# Side-chain changes in a minibinder against a bacterial DUF302 protein

An aspartate on a helix of the target, a bacterial DUF302 domain-containing protein, placed a negative charge beside a largely hydrophobic site. Both helices of the starting design, a 70-residue minibinder, reached it. All structures and binding effects described here were predicted by computer, and none was measured in a laboratory.

Target sequence: MSQFVFSVPAKGDFETTVAQVTAALKVEGFGVLTTIDVAATLKAKLGIEGRPYVILGACNPHYAHQALEADPDIGALLPCNVVVRTEADGSVSVVFMDPAAVLGMVDRPQITALGIEVRDKLQRVADAVRG

Starting binder: SPAESERRARAAVAVKLKFLTDAFEDFYNDVKGGASEEKAKGFREFAQEQLDEEQEKAERALELIRKLSQ

This is the structural model for those sequences.
Amino acid sequence: MSQFVFSVPAKGDFETTVAQVTAALKVEGFGVLTTIDVAATLKAKLGIEGRPYVILGACNPHYAHQALEADPDIGALLPCNVVVRTEADGSVSVVFMDPAAVLGMVDRPQITALGIEVRDKLQRVADAVRG
Amino acid sequence: SPAESERRARAAVAVKLKFLTDAFEDFYNDVKGGASEEKAKGFREFAQEQLDEEQEKAERALELIRKLSQ
């Protein structure tokens, strides 16, 4: 398990969990800007049969602005990726890129503090959807 | 310094690309036992296209940020 991610088991099925993650992200100020529906796209293009699996790109414009003021080069980190995937046993997991770990790579106190704040918000999203 | 900023931006992009790579490998590990060589090649091409697109987005974002910081 990568030190740059954290995950929770979801309480709902795949489609419900995607909707709940999206809604919980919105409550915390994140918009979902990008979606890669890995399973659906590969089934449509290649006939590959896999379990439901999606990657969301989420962005909080308020924190994006703060990060850019503190360190303009950090903008590349601002979309936070979230995976919703169906496990072999039929359960659903939500995996988050951990902004505290990622932004902690930048040795600047303001950026480190920002990463912790965003991580706390993503923890609330995880809490909202976990089983 | 500009050199330190470049190193940090590259490290950040590498972490985002690794997250995507790990997600694609995780998906592929679930299906590889049933996948033909043709499907495996198509999967690798799809995954590489997504990684290239993300890399290009990150590079464009970094260049814009540098221009706005002048």

The aspartate was target D73, met by binder S5, L62 and R66. Binder helix 1 also laid F19 on the target's strands and F27 near target V38 and L42, where helix 2 added further contacts. Each mutant was made from the current lead and compared with it, and all changes were in the binder.

## Mutant 1

Changing D to H at position 26 and K to Q at position 39 gave a better predicted binder. On helix 1, residue 26 gave up a hydrogen bond to target Y53 and a salt bridge with R85, and simply rested against that arginine. On helix 2, the glutamine kept the lysine's contacts with target G47 and I48 and added a hydrogen bond to the L46 backbone. An amide may suit this loop, although neither change was tested alone. The mutant became the current lead.

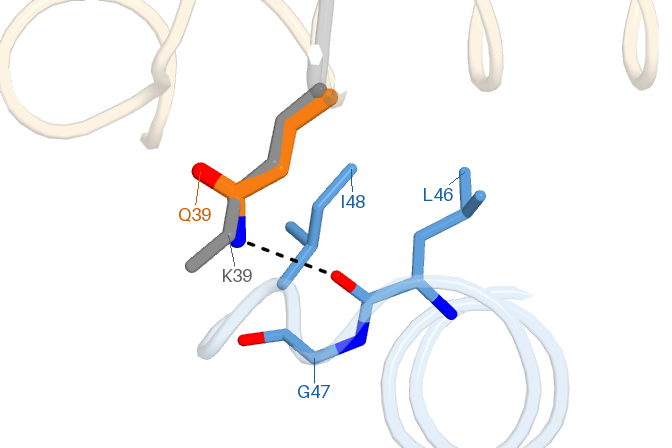
K to Q at position 39, with the old side chain in gray, the new one in orange, and target L46, G47 and I48 in blue. The close-ups each come from a single predicted structure, whose polar contacts are dashed; the text follows the consensus of the predictions, so the two can differ.

## Mutant 2

Together, S to Y at position 5, L to Y at position 20 and G to L at position 42 were predicted to be very harmful. In the current lead, binder S5 hydrogen-bonded to target D71 and D73, binder L20 lay against target I55, and binder G42 grazed target L46. The mutant could not be placed reliably on the target. Every change added bulk, so crowding was a possible cause. None was kept.

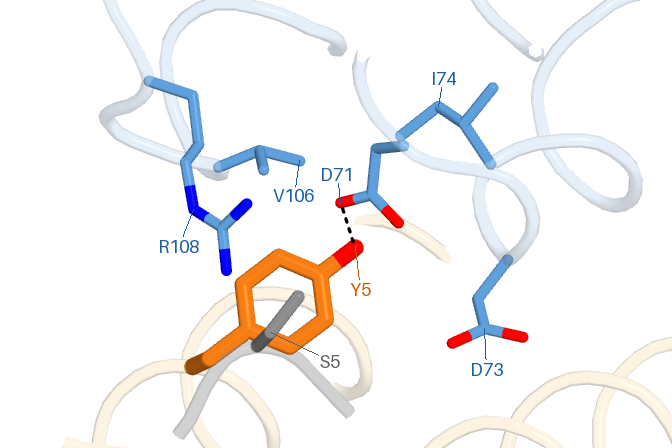
S to Y at position 5, near target D71, D73 and I74.

## Mutant 3

With A to F at position 12, the modelled interaction got stronger. The alanine on helix 1 had scarcely reached target I74, V102 and M105, whereas the ring nestled among them and also met L77 and L103. Filling this hydrophobic hollow probably supplied the gain, although nearby polar contacts shifted too. The change was carried forward.

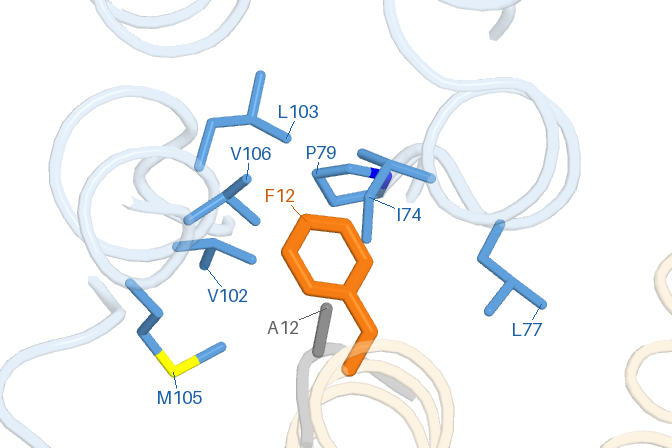
A to F at position 12, among target I74, L77, V102, L103 and M105.

## Mutant 4

The combination of K to R at position 16, F to Y at position 19 and F to N at position 46 was far inferior by the score. The lysine had hydrogen-bonded to the backbone of target L77 and L78. Binder F19 had covered the target's strands, and binder F46 had leaned on target T41 and L42. No dependable model of the new complex emerged, so the damage could not be traced to one change. The current lead stood.

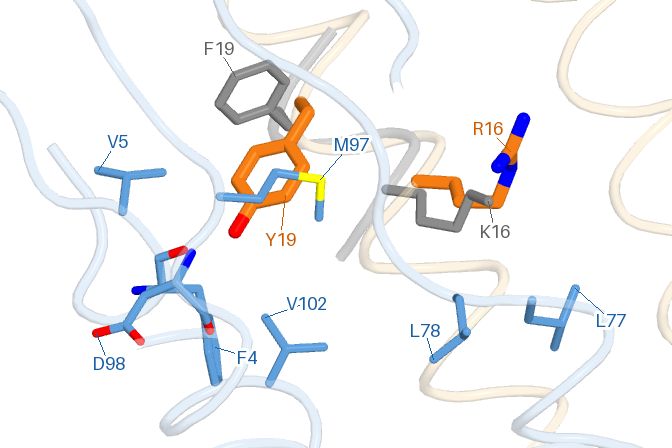
F to Y at position 19 and K to R at position 16, laid onto the earlier design's pose near target V5, L77, L78 and M97.

## Mutant 5

E to D at position 6 with F to W at position 46 was predicted to be helpful. On helix 2, the tryptophan retained contact with target T41 and L42 and extended to I36, V38 and K45, suggesting that this patch suited a broad ring. On helix 1, the glutamate had sat close to the like charge of target D73, and the shorter aspartate, which hardly reached it, may have eased the repulsion. Both changes entered the current lead.

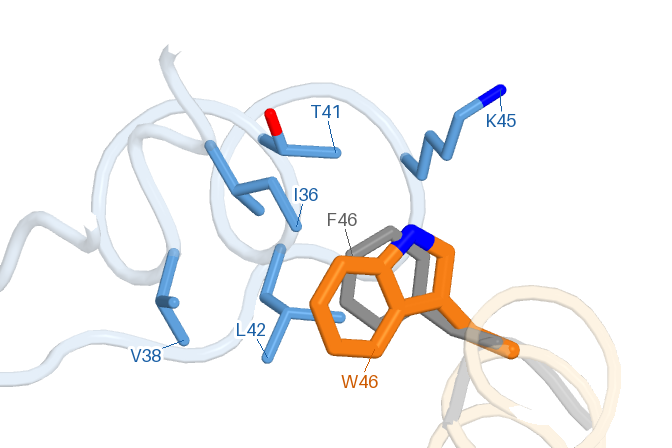
F to W at position 46, beside target I36, V38, T41, L42 and K45.

## Mutant 6

Changing D to E at position 6, A to V at position 9 and S to R at position 69 produced a poorer predicted binder. The glutamate found no lasting partner, the valine pressed on target D73, and the arginine met target P72 and hydrogen-bonded to the L68 backbone. Meanwhile binder V13 and L62 both lost target L77, a loss of hydrophobic contact that may have outweighed the additions. The mutant was set aside.

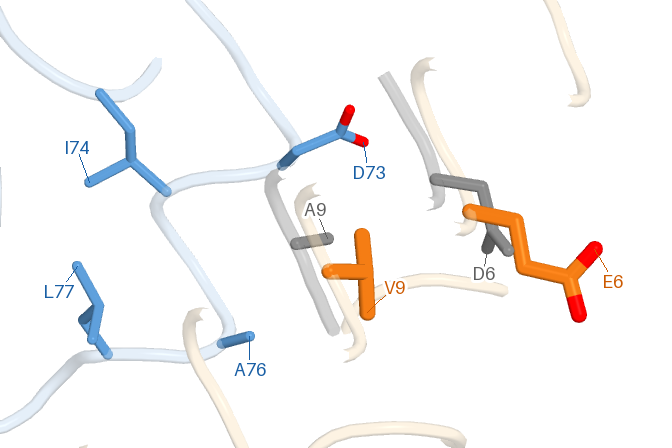
A to V at position 9 and D to E at position 6, near target D73, I74, A76 and L77.

## Mutant 7

After L to A at position 20, L to F at position 62 and R to H at position 66, the modelled interaction got much weaker. The alanine fell short of target I55, the phenylalanine kept target D73 but lost L77, and the histidine did not replace the arginine's salt bridge with D73. Any of these losses could have contributed, and the changes were dropped.

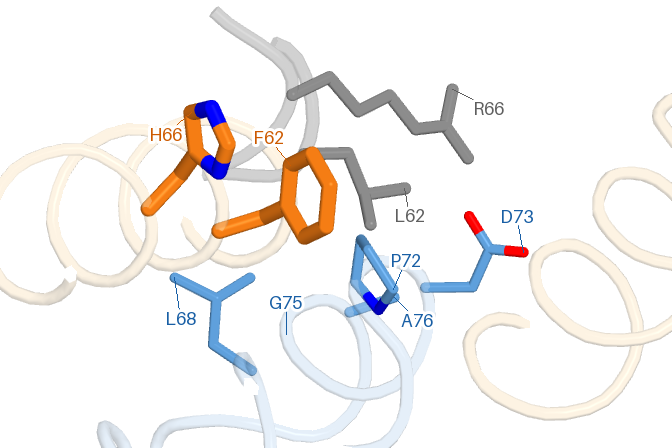
L to F at position 62 and R to H at position 66, with the old binder laid onto the new pose near target P72, D73 and A76.

## Mutant 8

On its own, I to A at position 65 was predicted to be harmless, though it brought no gain. The isoleucine on helix 2 had touched target L68, P72 and A76, while the alanine reached only P72. The extra contacts apparently contributed little. The current lead kept its isoleucine.

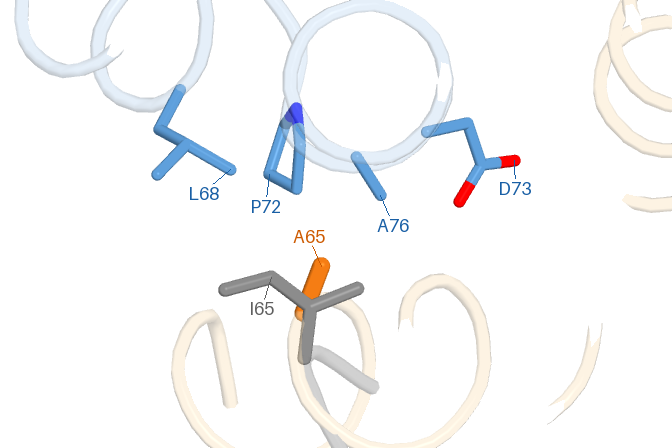
I to A at position 65, beside target L68, P72, D73 and A76.

## Mutant 9

F to Y at position 12, F to Y at position 19 and I to M at position 65 made a far poorer predicted binder. Binder Y12 hydrogen-bonded to target D71 but lost V102 and L103. Binder Y19 stayed on the target's strands and gained backbone hydrogen bonds, while the methionine retained only target L68. A hydroxyl may have drawn ring 12 out of its hydrophobic hollow, but that change was not isolated. The current lead was unchanged.

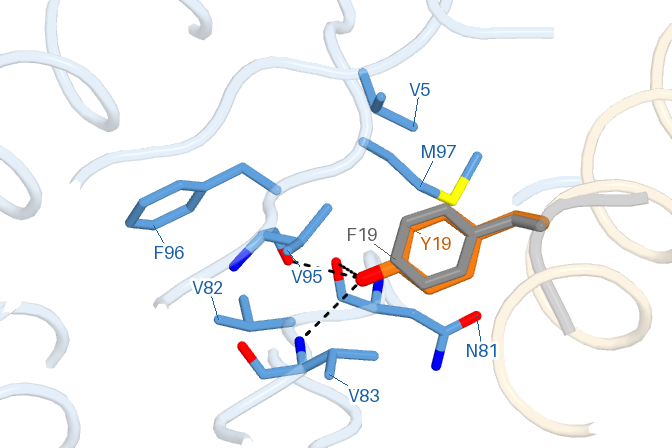
F to Y at position 19, against target V5, N81, V83, V95 and M97.

## Mutant 10

The pair D to E at position 6 and A to V at position 9 was inferior by the score. As in mutant 6, the glutamate had no steady partner, the valine met target D73, and binder V13 and L62 lost target L77. The pair was thus unfavorable even without the arginine at position 69, perhaps because the valine competed for room with binder F12, one helical turn away. It was not kept.

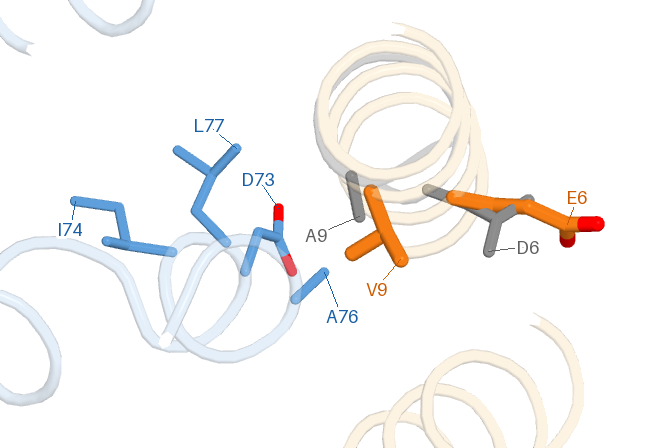
A to V at position 9 and D to E at position 6, with target D73, I74, A76 and L77.

## Mutant 11

W to I at position 46 was predicted to be harmful. The isoleucine touched target L42, K45 and L46 but no longer reached I36, V38 or T41, and binder F27 and Q39 each lost a contact with the adjoining target loop. This single change suggested that the patch needed breadth as well as hydrophobicity. The tryptophan stayed.

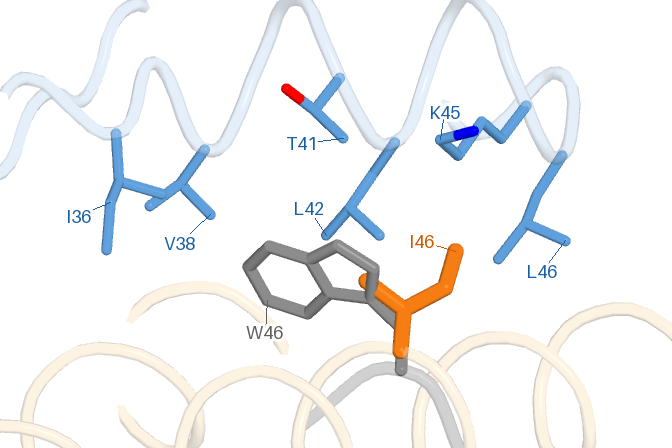
W to I at position 46, near target I36, V38, T41, L42, K45 and L46.

## Mutant 12

With A to V at position 9 and F to A at position 12, the modelled interaction got weaker. The valine again met target D73, while residue 12 exchanged target I74, V102 and L103 for L77 and M105. Binder R8 moved its salt bridge from target D71 to D107, and binder S5 lost its hydrogen bond to target D73. Plausibly, nothing here made up for the missing ring. Neither change was adopted.

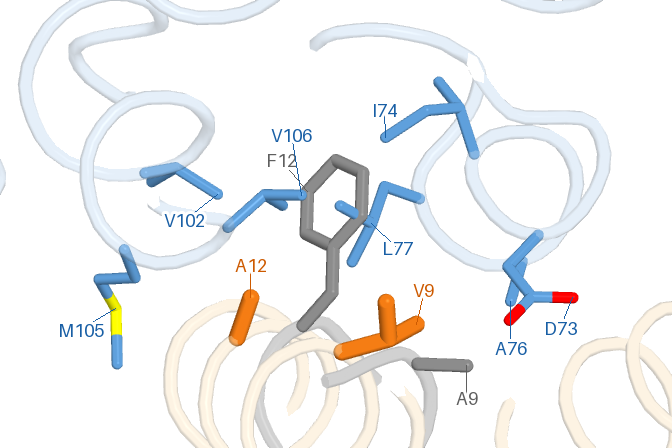
F to A at position 12 and A to V at position 9, near target D73, I74, L77, V102 and M105.

## Mutant 13

Changing V to I at position 13, V to P at position 15 and L to F at position 20 yielded a poorer predicted binder. Residue 13 shifted from target L77 to A76, and residue 15 lost target F4 and V102. The phenylalanine kept target I55 and added I36 and N81. Proline lacks the backbone hydrogen that a helix uses for bonding, so it may have distorted helix 1, though its share was unresolved. The current lead remained.

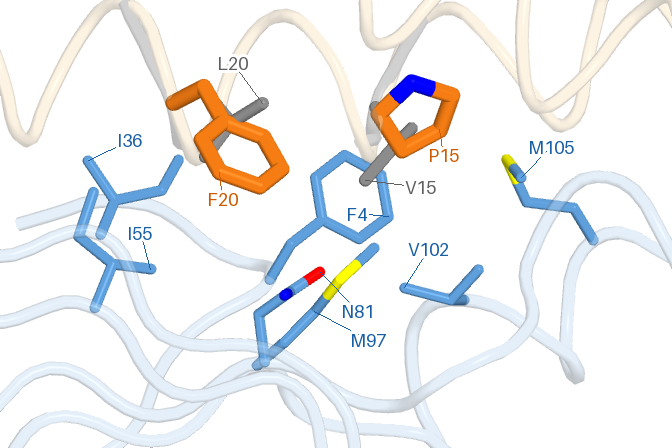
V to P at position 15 and L to F at position 20, near target F4, I36, I55, N81 and M105.

## Mutant 14

F to A at position 12, I to A at position 65 and S to R at position 69 were jointly superior by the score. Residue 12 again traded the ring's contacts for target L77 and M105, and binder A65 sat against target P72 and D73. Where the serine had only brushed target P72, the arginine formed salt bridges with D71 and D73, despite the nearby positive charge of target R108.

These bridges had been absent in mutant 6, so the smaller side chains may have let the arginine reach the acidic pair. The gain belonged to the combination, which became the current lead.

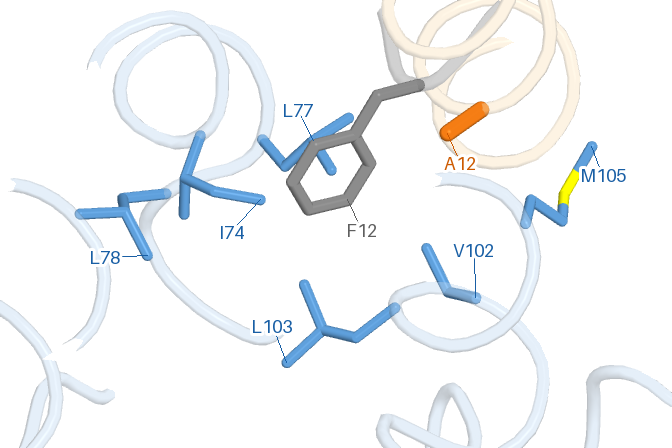
F to A at position 12, among target I74, L77, V102, L103 and M105.

## Mutant 15

D to E at position 6, A to V at position 9 and F to I at position 43 gave a better predicted binder. Residue 6, previously a like charge near target D73, now made a backbone hydrogen bond with it. The valine added contact with target L77, and the isoleucine on helix 2 kept target L42 while gaining I48.

The first two changes had been unfavorable in mutant 10. Either the new background, including the small residue 12, accommodated them, or the isoleucine outweighed their cost. All three were carried forward.

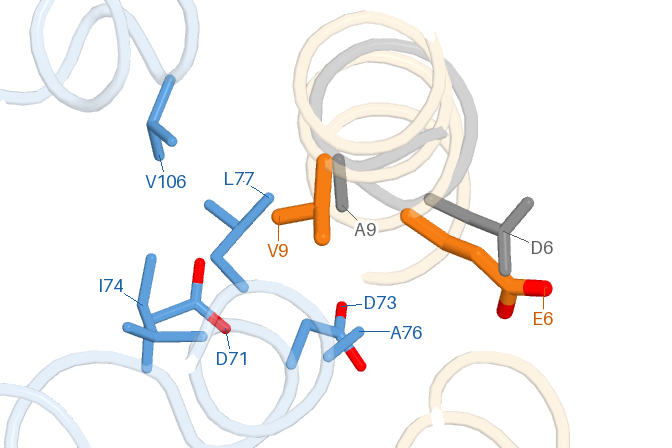
A to V at position 9 and D to E at position 6, beside target D71, D73, L77 and V106.

## Mutant 16

F to Y at position 19 with H to F at position 26 left the modelled interaction about as strong as before. The tyrosine kept most of the strand contacts and hydrogen-bonded to the backbone of target N81, V83 and V95, which may only have repaid the cost of burying its hydroxyl. The phenylalanine lay against target Y53 and R85, as the histidine had. This result suggested that binder Y19 alone did not explain mutants 4 and 9. The current lead was retained.

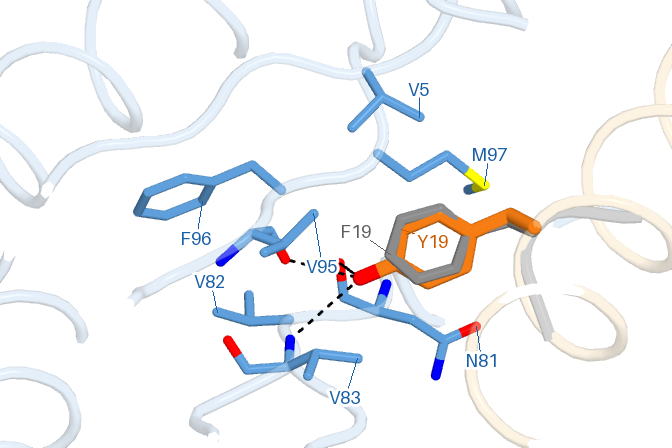
F to Y at position 19, with target V5, N81, V83, V95, F96 and M97.

## The final design and what the target favors

Mutant 15 was the best design overall and a far better predicted binder than the start. It differed from the start by carrying V9, H26, Q39, I43, W46, A65 and R69.

Final binder: SPAESERRVRAAVAVKLKFLTDAFEHFYNDVKGGASEEQAKGIREWAQEQLDEEQEKAERALELARKLRQ

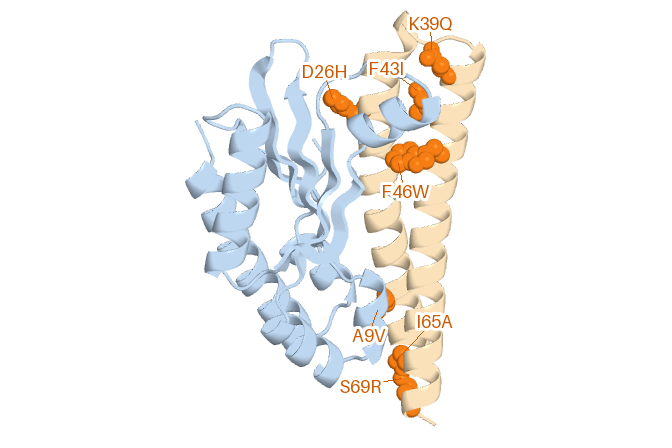
The whole final complex, with the target in pale blue, the binder in pale orange, and side chains that differ from the start as orange spheres.

The predictions favored a hydrophobic face built around aromatic side chains: binder F19 on the target's strands, binder F27 between target L42 and Y53, and a broad tryptophan at position 46. Aliphatic binder residues at 13, 15, 20, 43 and 62 surrounded them, while binder K16 and Q39 offered hydrogen bonds to the target backbone. At target D71 and D73, the favored arrangement was a small hydrogen-bonding residue at binder position 5 and an arginine at 69, accompanied by alanines at 12 and 65. Without that arrangement, phenylalanine was preferred at 12.

The predictions disfavored shrinking residue 46 to isoleucine, and lost contact with target L77 recurred among the poorer mutants. Evidence from combined changes also argued against proline within helix 1, tyrosine at 12, valine at 9 beside a ring at 12, and adding bulk at 5, 20 and 42 together.